A Helical Minibinder Against a DNA Starvation/Stationary Phase Protection Protein

The target is the DNA starvation/stationary phase protection protein from Erysipelotrichaceae.

Target sequence: MNTIEKLNTLLASQEVFASNLQTYHWYIKGKQFFTLHPQLEDLYDAMRDDFDETAELILMLEGAPAATLSDFVRLSSIKEAPSVYMSDDEVLAEVKKGYEELINQVLSLKKESDSELVSIKLDDMLTSYAKNVWMISQASR

Starting minibinder: MSRSERFFYFLMRIMRRIAEDLGVSDEEFERFYDRMLDLFENDKEFADLMDEDNFDFAEFMKYLQ

A model of the two together, with the target as the first chain:
């Protein structure tokens, strides 16, 4: 899979994960609701910013970013969340899994990219996603 | 420097950025770094994990517990 194809997989996965974060924001229940409900909104807003950044990187490399909902669902390695209530612990587990998948995609892209700008933006995403995984992991100690 | 060594140092650079964001002291981070370096030099499974073609972030997180 070439760099543009991998960036489009990341783009699609970021969009589906952002949508999942919004679904979790609506459907979360449990003791951590007051803390996690607003935090999930912040997370999907940040993911939408990363989604836009990834599309800009594709355009800078003279590629064509995927742009339809059906393309995002088809290309994404992250599956859409179901429209069901979930406990706070279940939401945290799914959020952690989503960030871990995105981390692995970012690392795969870094092996292939020759562009310094792309590499810098990927490092920023990696740091953010890894920080979130670390924070969730502390909550389960 | 080997490919695994480059990946290990890259990963530690990312972990330092996270530690700084979280307000982890330099002393605390240096203890963490020393532990990771000891694993890299002395634990076969950890060293194998630092091959970028074998790396998996969820597996790495298990060493941070």
């Amino acid at each position: 899979m070439n760099t543009i194809e991998k960036l489009n997989t990341l783009l699609a996965s970021q969009e589906v994960f952002a949508s999942n974060l919004q679904t979790y924001h609506w459907y979360i229940k449990g003791k951590q609701f007051f803390t996690l409900h607003p935090q999930l909104e912040d997370l999907y807003d940040a993911m939408r910013d990363d989604f836009d950044e990834t599309a800009e990187l594709i355009l800078m490399l003279e590629g064509a970013p995927a742009a339809t909902l059906s393309d995002f669902v088809r290309l994404s390695s992250i599956k859409e969340a179901p429209s069901v209530y979930m406990s706070d612990d279940e939401v945290l587990a799914e959020v952690k899994k989503g960030y871990e998948e995105l981390i692995n995609q970012v690392l795969s892209l870094k092996k292939e990219s020759d562009s310094e700008l792309v590499s810098i933006k990927l490092d920023d995403m990696l740091t953010s996603y890894a920080k979130n995984v670390w924070m969730i992991s502390q909550a389960s100690r | 420097m080997s490919r695994s060594e480059r990946f290990f140092y890259f990963l530690m650079r990312i972990m330092r950025r996270i530690a700084e964001d979280l307000g982890v002291s330099d002393e605390e981070f240096e203890r963490f770094y020393d532990r990771m370096l000891d694993l890299f030099e002395n634990d076969k499974e950890f060293a194998d994990l630092m091959d970028e073609d074998n790396f998996d972030f969820a597996e790495f997180m298990k060493y941070l517990q």

Every structure and every binding effect described here was computed, not measured.

The first variant, F55V, changed a loop residue of the starting design, the first incumbent. It was predicted to bind worse. Phe55 had packed against the target's Leu107, whereas Val55 made only faint contact with Leu107 and Asn104. The salt bridge between the binder's Asp21 and the target's Lys131 also disappeared, although the binder's Phe7 now reached Leu107. The likely reason is size: valine offers less nonpolar surface than phenylalanine. Phe55 stayed.

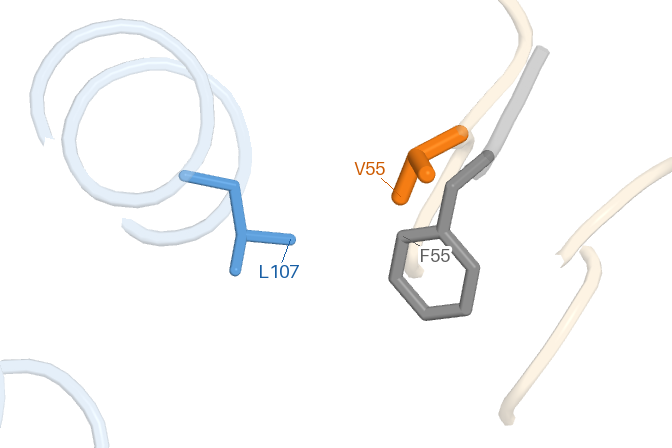
F55V, with the old side chain in gray, the new one in orange and the target's Leu107 in blue. The close-ups each come from a single predicted structure, whose polar contacts are dashed; the text follows the consensus of the predictions, so the two can differ.

The next variant, F10Y + I14Y + A58V, altered two residues on helix 1 and one on helix 4. Computed binding went down sharply. In the incumbent, Phe10 packed on the target's Leu107, Lys110 and Leu126, Ile14 lay against Asp123 and Leu126, and Ala58 only grazed Glu100. The model could not place the variant reliably, so its new contacts cannot be read. A bulkier side chain at 14 or 58 may have fitted poorly, but the three changes were not separated.

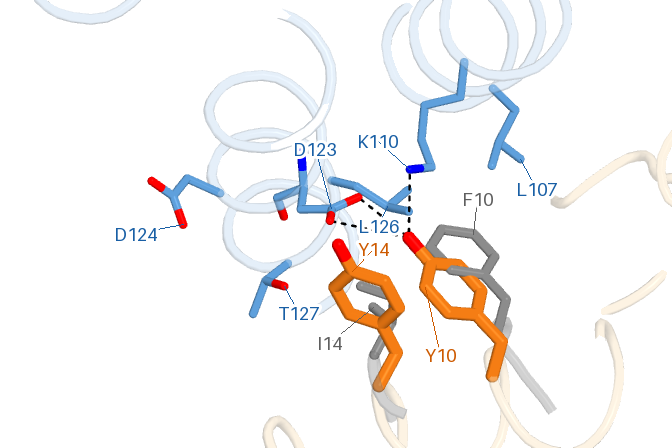
F10Y and I14Y, with the target's Leu107, Lys110, Asp123, Asp124, Leu126 and Thr127.

F10W + R17H + A58G combined two helix 1 changes with one on helix 4, and was computed to be strongly unfavorable. Besides the contacts of Phe10, this variant put at risk those of Arg17, which formed a salt bridge with the target's Asp124 and packed on Thr127. Histidine is shorter than arginine and less reliably charged, which may have weakened that pairing. With no dependable pose, the loss could not be assigned to any one change.

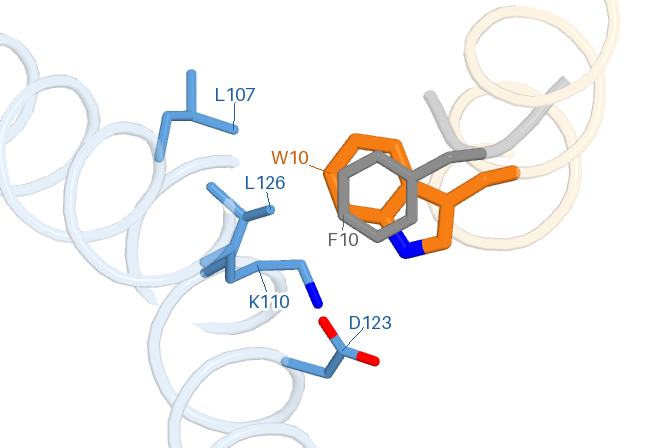
F10W, with the target's Leu107, Lys110, Asp123 and Leu126.

R13Q + A58T + M61K came next, touching helix 1 once and helix 4 twice. It brought a large predicted loss. Arg13 had no steady contact with the target and Ala58 had very little, but Met61 packed on Val133 and Trp134. Lysine would bring a positive charge to that nonpolar pair, a plausible cost. The predicted complex was too uncertain to show which change mattered.

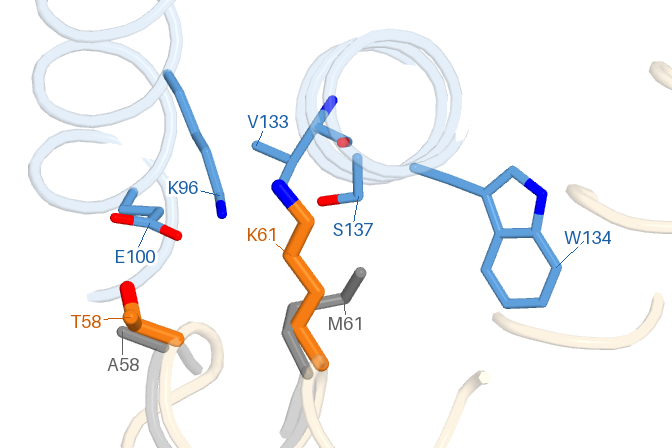
M61K and A58T, laid onto the earlier design's pose, with the target's Lys96, Glu100, Val133, Trp134 and Ser137.

F10Y + E52P + A58G spanned helix 1, a loop and helix 4. Its predicted binding was about level with the incumbent's. Tyr10 gave up Leu107 but kept Lys110 and Leu126, and added both packing and a hydrogen bond to the target's Asp123. Pro52 touched Lys111 more lightly than Glu52 had, and residue 58 still only brushed Glu100. Tyrosine probably suits this spot because it keeps an aromatic ring while adding a polar group near an acidic residue. The incumbent was retained.

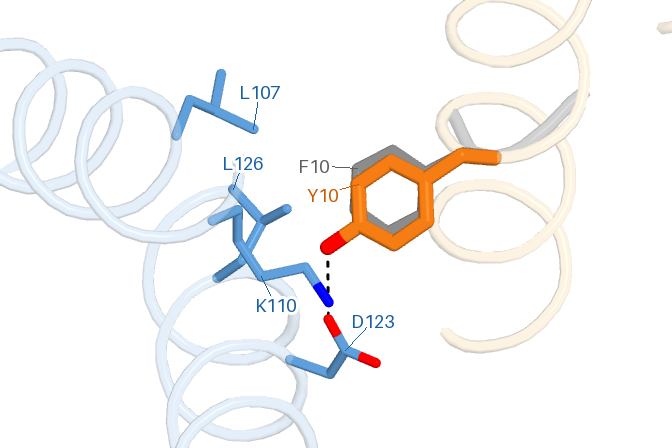
F10Y, with the target's Leu107, Lys110, Asp123 and Leu126.

Q65N shortened the side chain of the binder's final residue. Computed binding was essentially unchanged. Gln65 had made slight contact with the target's Arg141; Asn65 made equally slight contact with Ser137 and Gln138. One weak polar contact had been exchanged for others, which may be why little was gained or lost.

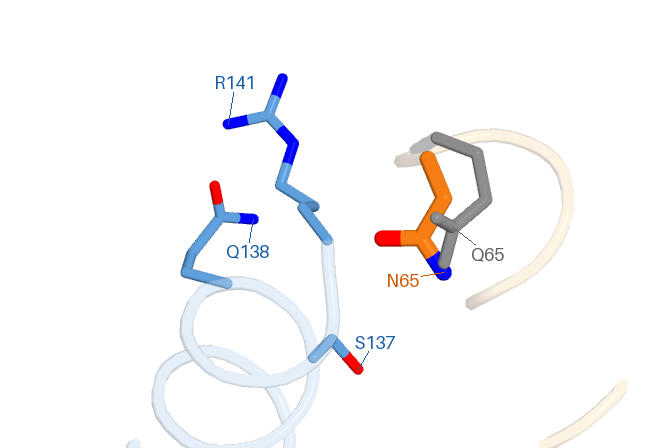
Q65N, with the target's Ser137, Gln138 and Arg141.

A58G, tried by itself, removed the single methyl group of a helix 4 alanine. The predicted effect was negligible. Both residues merely skimmed the target's Glu100, so there was little contact to lose. Glycine can loosen a helix, but no such penalty was evident here, and Ala58 remained.

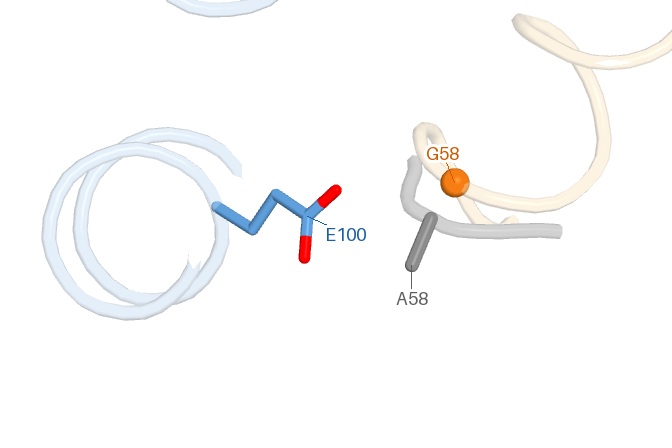
A58G, with the target's Glu100.

M61S replaced a long nonpolar side chain on helix 4 with a small polar one. It was predicted to bind about as well as the incumbent. Met61 lost its packing on Val133 and Trp134, while Ser61 formed a hydrogen bond with the target's Glu100. Nearby, Ala58 packed more firmly on Glu100 and the backbone of Leu64 hydrogen-bonded to Gln138, though Ile14 no longer packed on Asp123. The new polar contacts may have offset the lost nonpolar ones.

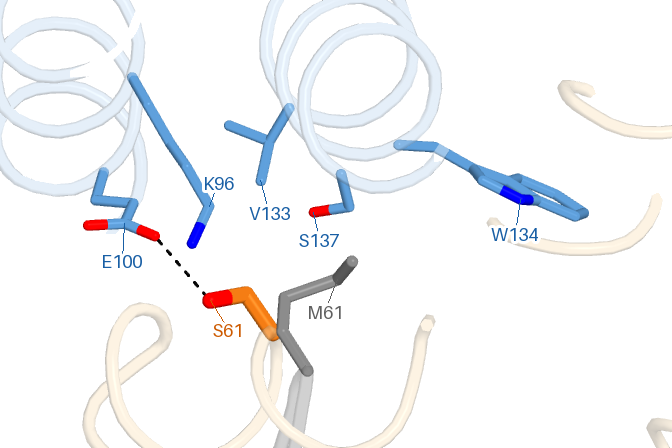
M61S, with the target's Lys96, Glu100, Val133, Trp134 and Ser137.

F10Y + M61S + Q65N joined three changes already seen, on helix 1, on helix 4 and at the chain's end. Together they produced no clear predicted gain or loss. Tyr10 again bonded to Asp123 and Ser61 to Glu100, while Asn65 made only light contacts. Phe7 gained packing on Leu107, but Asp21 lost its salt bridge with the target's Lys131. That lost charge pairing may have cancelled some of the benefit.

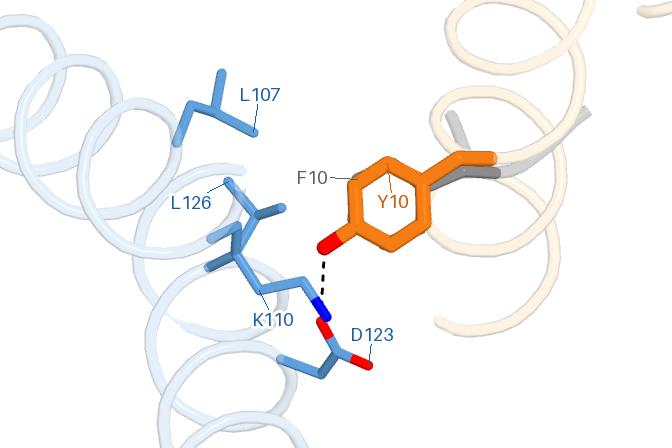
F10Y, with the target's Leu107, Lys110, Asp123 and Leu126.

E52P, on its own, exchanged an acidic loop residue for a rigid nonpolar one. Computed binding hardly moved. Glu52 had packed on the target's Lys111; Pro52 still did, and its backbone also hydrogen-bonded to that lysine. The preserved contact probably explains the small effect, with the neighboring Asp53 still available to balance the lysine's charge.

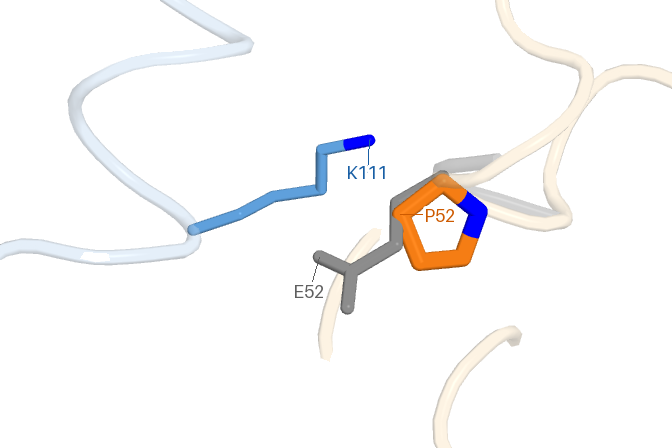
E52P, with the target's Lys111.

E52L + F57R + L64V changed the same loop position and two helix 4 residues. The variant was computed to be far less favorable than the incumbent. Phe57 had packed on the target's Ile103, Ala130 and Val133, with its backbone hydrogen-bonded to Asn104, and Leu64 had packed on Trp134. Placing the charge of arginine among those nonpolar residues is a likely problem. No trustworthy pose emerged, however, and the other two changes may have contributed.

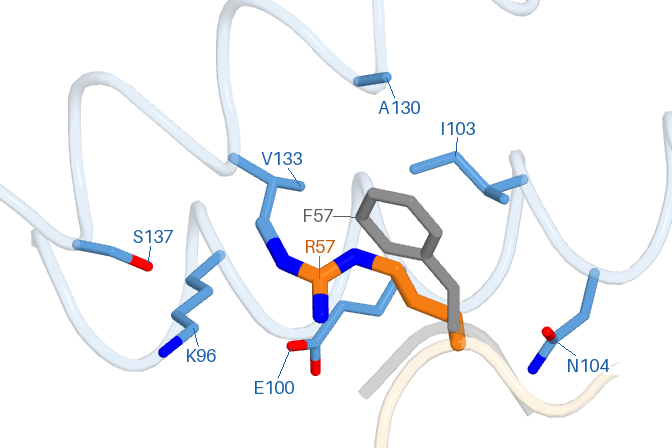
F57R, with the target's Lys96, Glu100, Ile103, Asn104, Ala130, Val133 and Ser137.

F10L + F55I + M61I substituted aliphatic side chains on helix 1, in the loop and on helix 4. A large predicted loss followed. Leu10 kept only Lys110 of its former partners, and Ile61 kept Val133 but not Trp134. Ile55 held Leu107 and added Lys111, yet Glu52 and Asp53 both lost their contacts with that lysine. Arg13 gained a salt bridge with the target's Asp123 but sat close to the like-charged Lys110. Lost aromatic surface and lost charge pairing both fit the result, without showing which counted most.

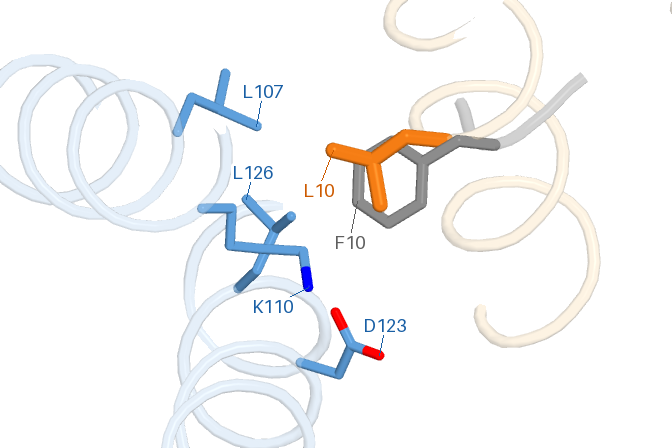
F10L, with the target's Leu107, Lys110, Asp123 and Leu126.

I14K + I18Y + A58G made two substitutions along helix 1 and one on helix 4. Predicted binding fell heavily. Ile14 had packed on the target's Asp123 and Leu126, and Ile18 on Ala130 and Lys131. Lysine could in principle pair with Asp123, but it would also set a charge beside nonpolar Leu126. Because the complex was not confidently modelled, neither helix 1 change can be singled out; A58G alone had been neutral.

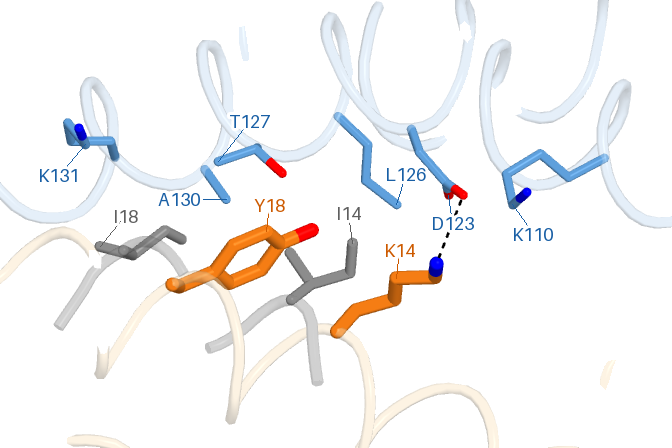
I14K and I18Y, with the target's Lys110, Asp123, Leu126, Thr127, Ala130 and Lys131.

I18L + A58G + M61R paired a conservative helix 1 change with two on helix 4. This too was predicted to bind much worse. Leucine and isoleucine are similar in size and polarity, so I18L is not an obvious culprit. Arginine at 61 is a likelier one, since it would bring a charge to the nonpolar surface of Val133 and Trp134. Without a reliable pose, that remains a suspicion.

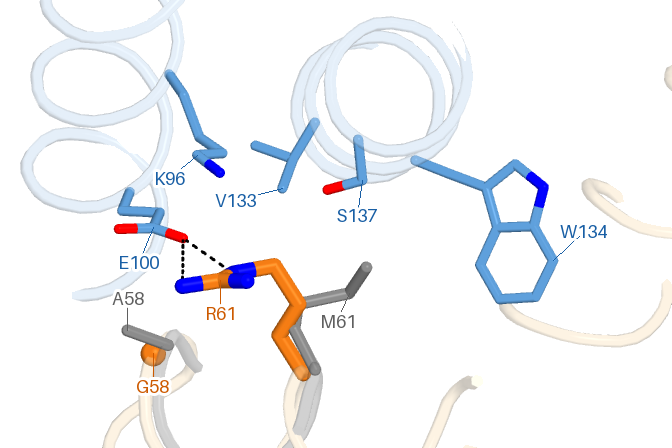
M61R and A58G, with the target's Lys96, Glu100, Val133, Trp134 and Ser137.

F10Y + E52P + Q65N combined a helix 1 change with two outside the helices. The computed result was close to even with the incumbent. Tyr10 once more traded Leu107 for packing and a hydrogen bond at Asp123, Pro52 still packed on Lys111, and Asn65 had no steady partner. Phe7 now packed on Leu107, perhaps making up for the contact Tyr10 gave up. The starting design was still the incumbent.

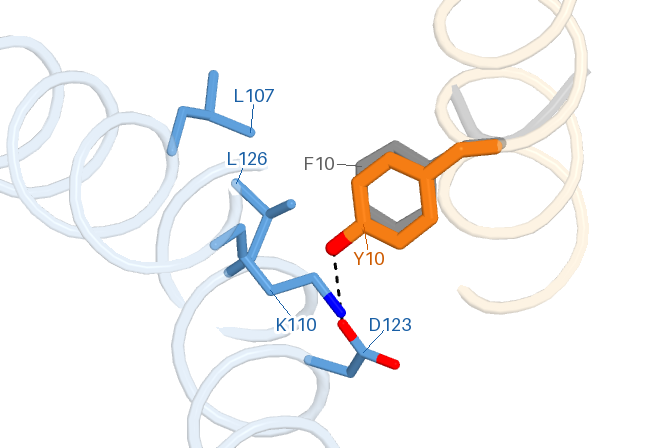
F10Y, with the target's Leu107, Lys110, Asp123 and Leu126.

I14F + A58S + L64V placed one change on helix 1 and two on helix 4. Computed binding dropped by a wide margin. Phe14 kept Leu126 but lost Asp123, and Val64 no longer held Trp134. Ser58 did pack on Glu100. Elsewhere Phe10 lost Leu126, Phe57 lost Ala130, and Asp21 lost its salt bridge with Lys131. The larger ring at 14 may have disturbed its neighbors, but the shortened side chain at 64 is an equally open explanation.

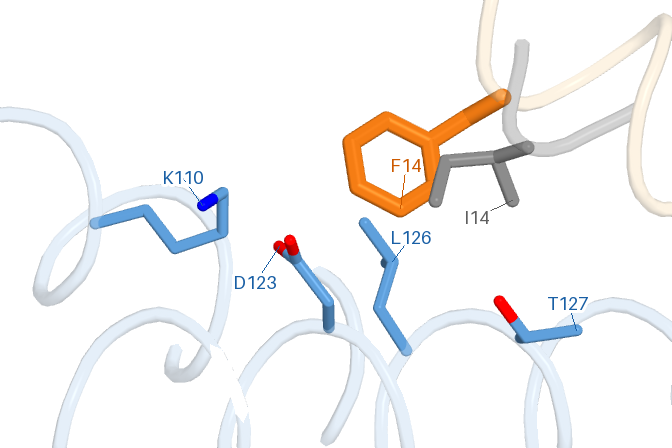
I14F, with the target's Lys110, Asp123, Leu126 and Thr127.

F10Y + I18A + D21E made three changes along helix 1. It was predicted to bind better than the incumbent. Tyr10 packed on Lys110, Asp123 and Leu126 and hydrogen-bonded to Asp123. Ala18, though smaller, still packed on Ala130 and Lys131, and Glu21 preserved the salt bridge with Lys131. Phe7 gained Leu107, while Ala19 and Phe29 gained the target's Trp134. The smaller residue at 18 may have let the helix settle closer, but credit belongs to the set, since I18A and D21E were never tried alone. All three changes were carried forward in a new incumbent.

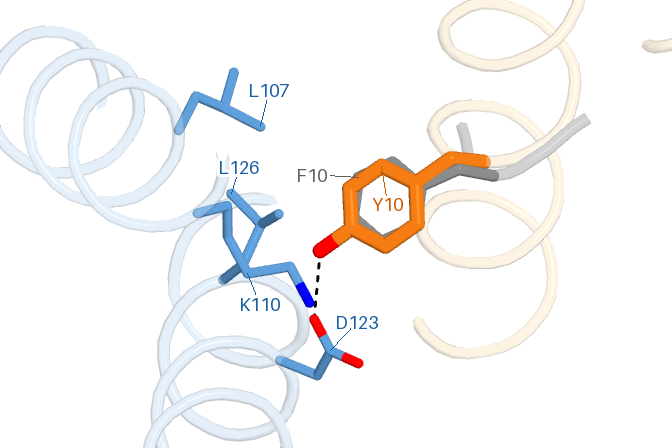
F10Y, with the target's Leu107, Lys110, Asp123 and Leu126.

M61S was then applied to this new incumbent, again on helix 4. The change gave a further predicted gain. Met61 had packed only on Val133 here, without Trp134; Ser61 replaced that with a hydrogen bond to Glu100, and the backbone of Leu64 bonded to Gln138. The same change had been neutral in the starting design, so its value seems to depend on its surroundings. Perhaps the methionine simply had less nonpolar contact to give up this time. M61S joined the three earlier changes in the incumbent.

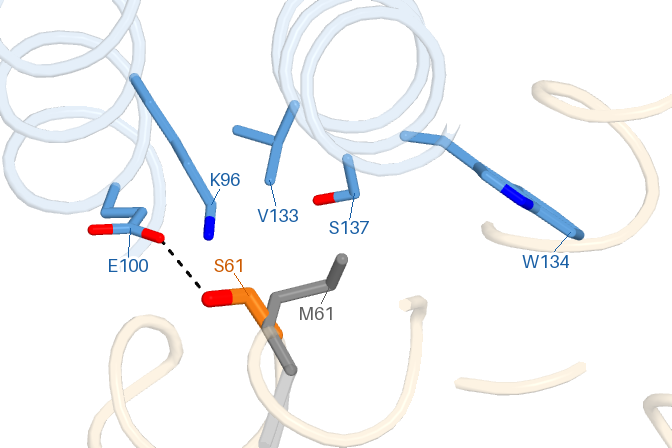
M61S, with the target's Lys96, Glu100, Val133, Trp134 and Ser137.

Y10L + E28S + L64T altered helix 1, helix 2 and helix 4 of that incumbent. It was computed to be strongly unfavorable. Tyr10 had supplied packing and the hydrogen bond to Asp123, and Leu64 had packed on Trp134; Glu28 had no steady contact. Leucine cannot form a side-chain hydrogen bond, and threonine offers Trp134 less nonpolar surface. Either could have hurt, but the pose was unreliable and the changes were not tested apart.

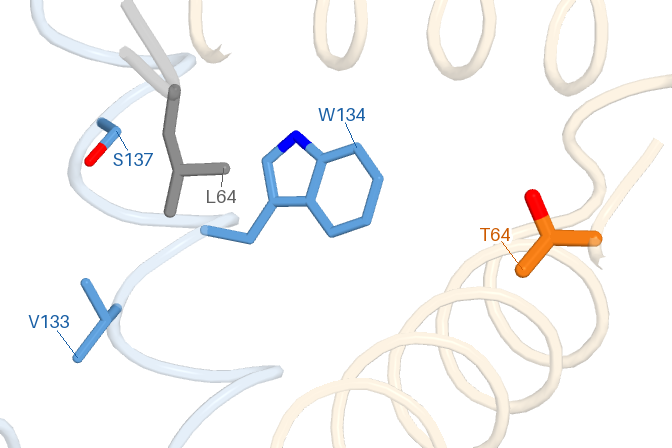
L64T, laid onto the earlier design's pose, with the target's Val133, Trp134 and Ser137.

The best design overall was therefore the starting minibinder carrying F10Y + I18A + D21E + M61S, with a large predicted gain over the start.

Final minibinder: MSRSERFFYYLMRIMRRAAEELGVSDEEFERFYDRMLDLFENDKEFADLMDEDNFDFAEFSKYLQ

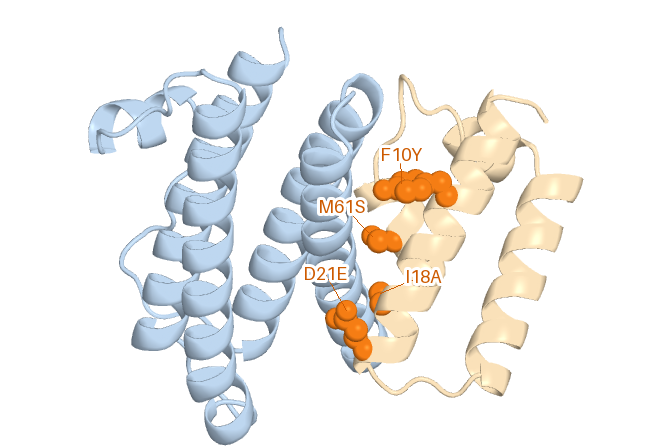
The whole final complex, with the target in pale blue, the binder in pale orange and the changed side chains as orange spheres.

For this target, the predictions favor a binder that lays nonpolar side chains along Leu107, Leu126, Ala130, Val133 and Trp134 and meets the surrounding charges with opposite ones. Position 55 wants a large nonpolar side chain, as phenylalanine outdid valine there. Position 10 favors an aromatic residue, and tyrosine can also bond to Asp123; leucine appeared only in losing combinations. Isoleucine at 14, phenylalanine at 57 and leucine at 64 are best kept, though their replacements were never tested alone. Position 18 accepts alanine, at least alongside F10Y and D21E. An acidic residue at 21 suits Lys131, and Asp53 and Arg17 pair with Lys111 and Asp124; Asp53 was never varied, so its importance is inferred from contacts alone. Small, uncharged serine works at 61 beside Glu100, whereas lysine and arginine there featured only in large losses. Positions 52, 58 and 65 tolerated proline, glycine and asparagine respectively, and so offer some freedom. What to avoid, on this evidence, is trimming the nonpolar contacts or setting charges against them, and above all doing several such things at once.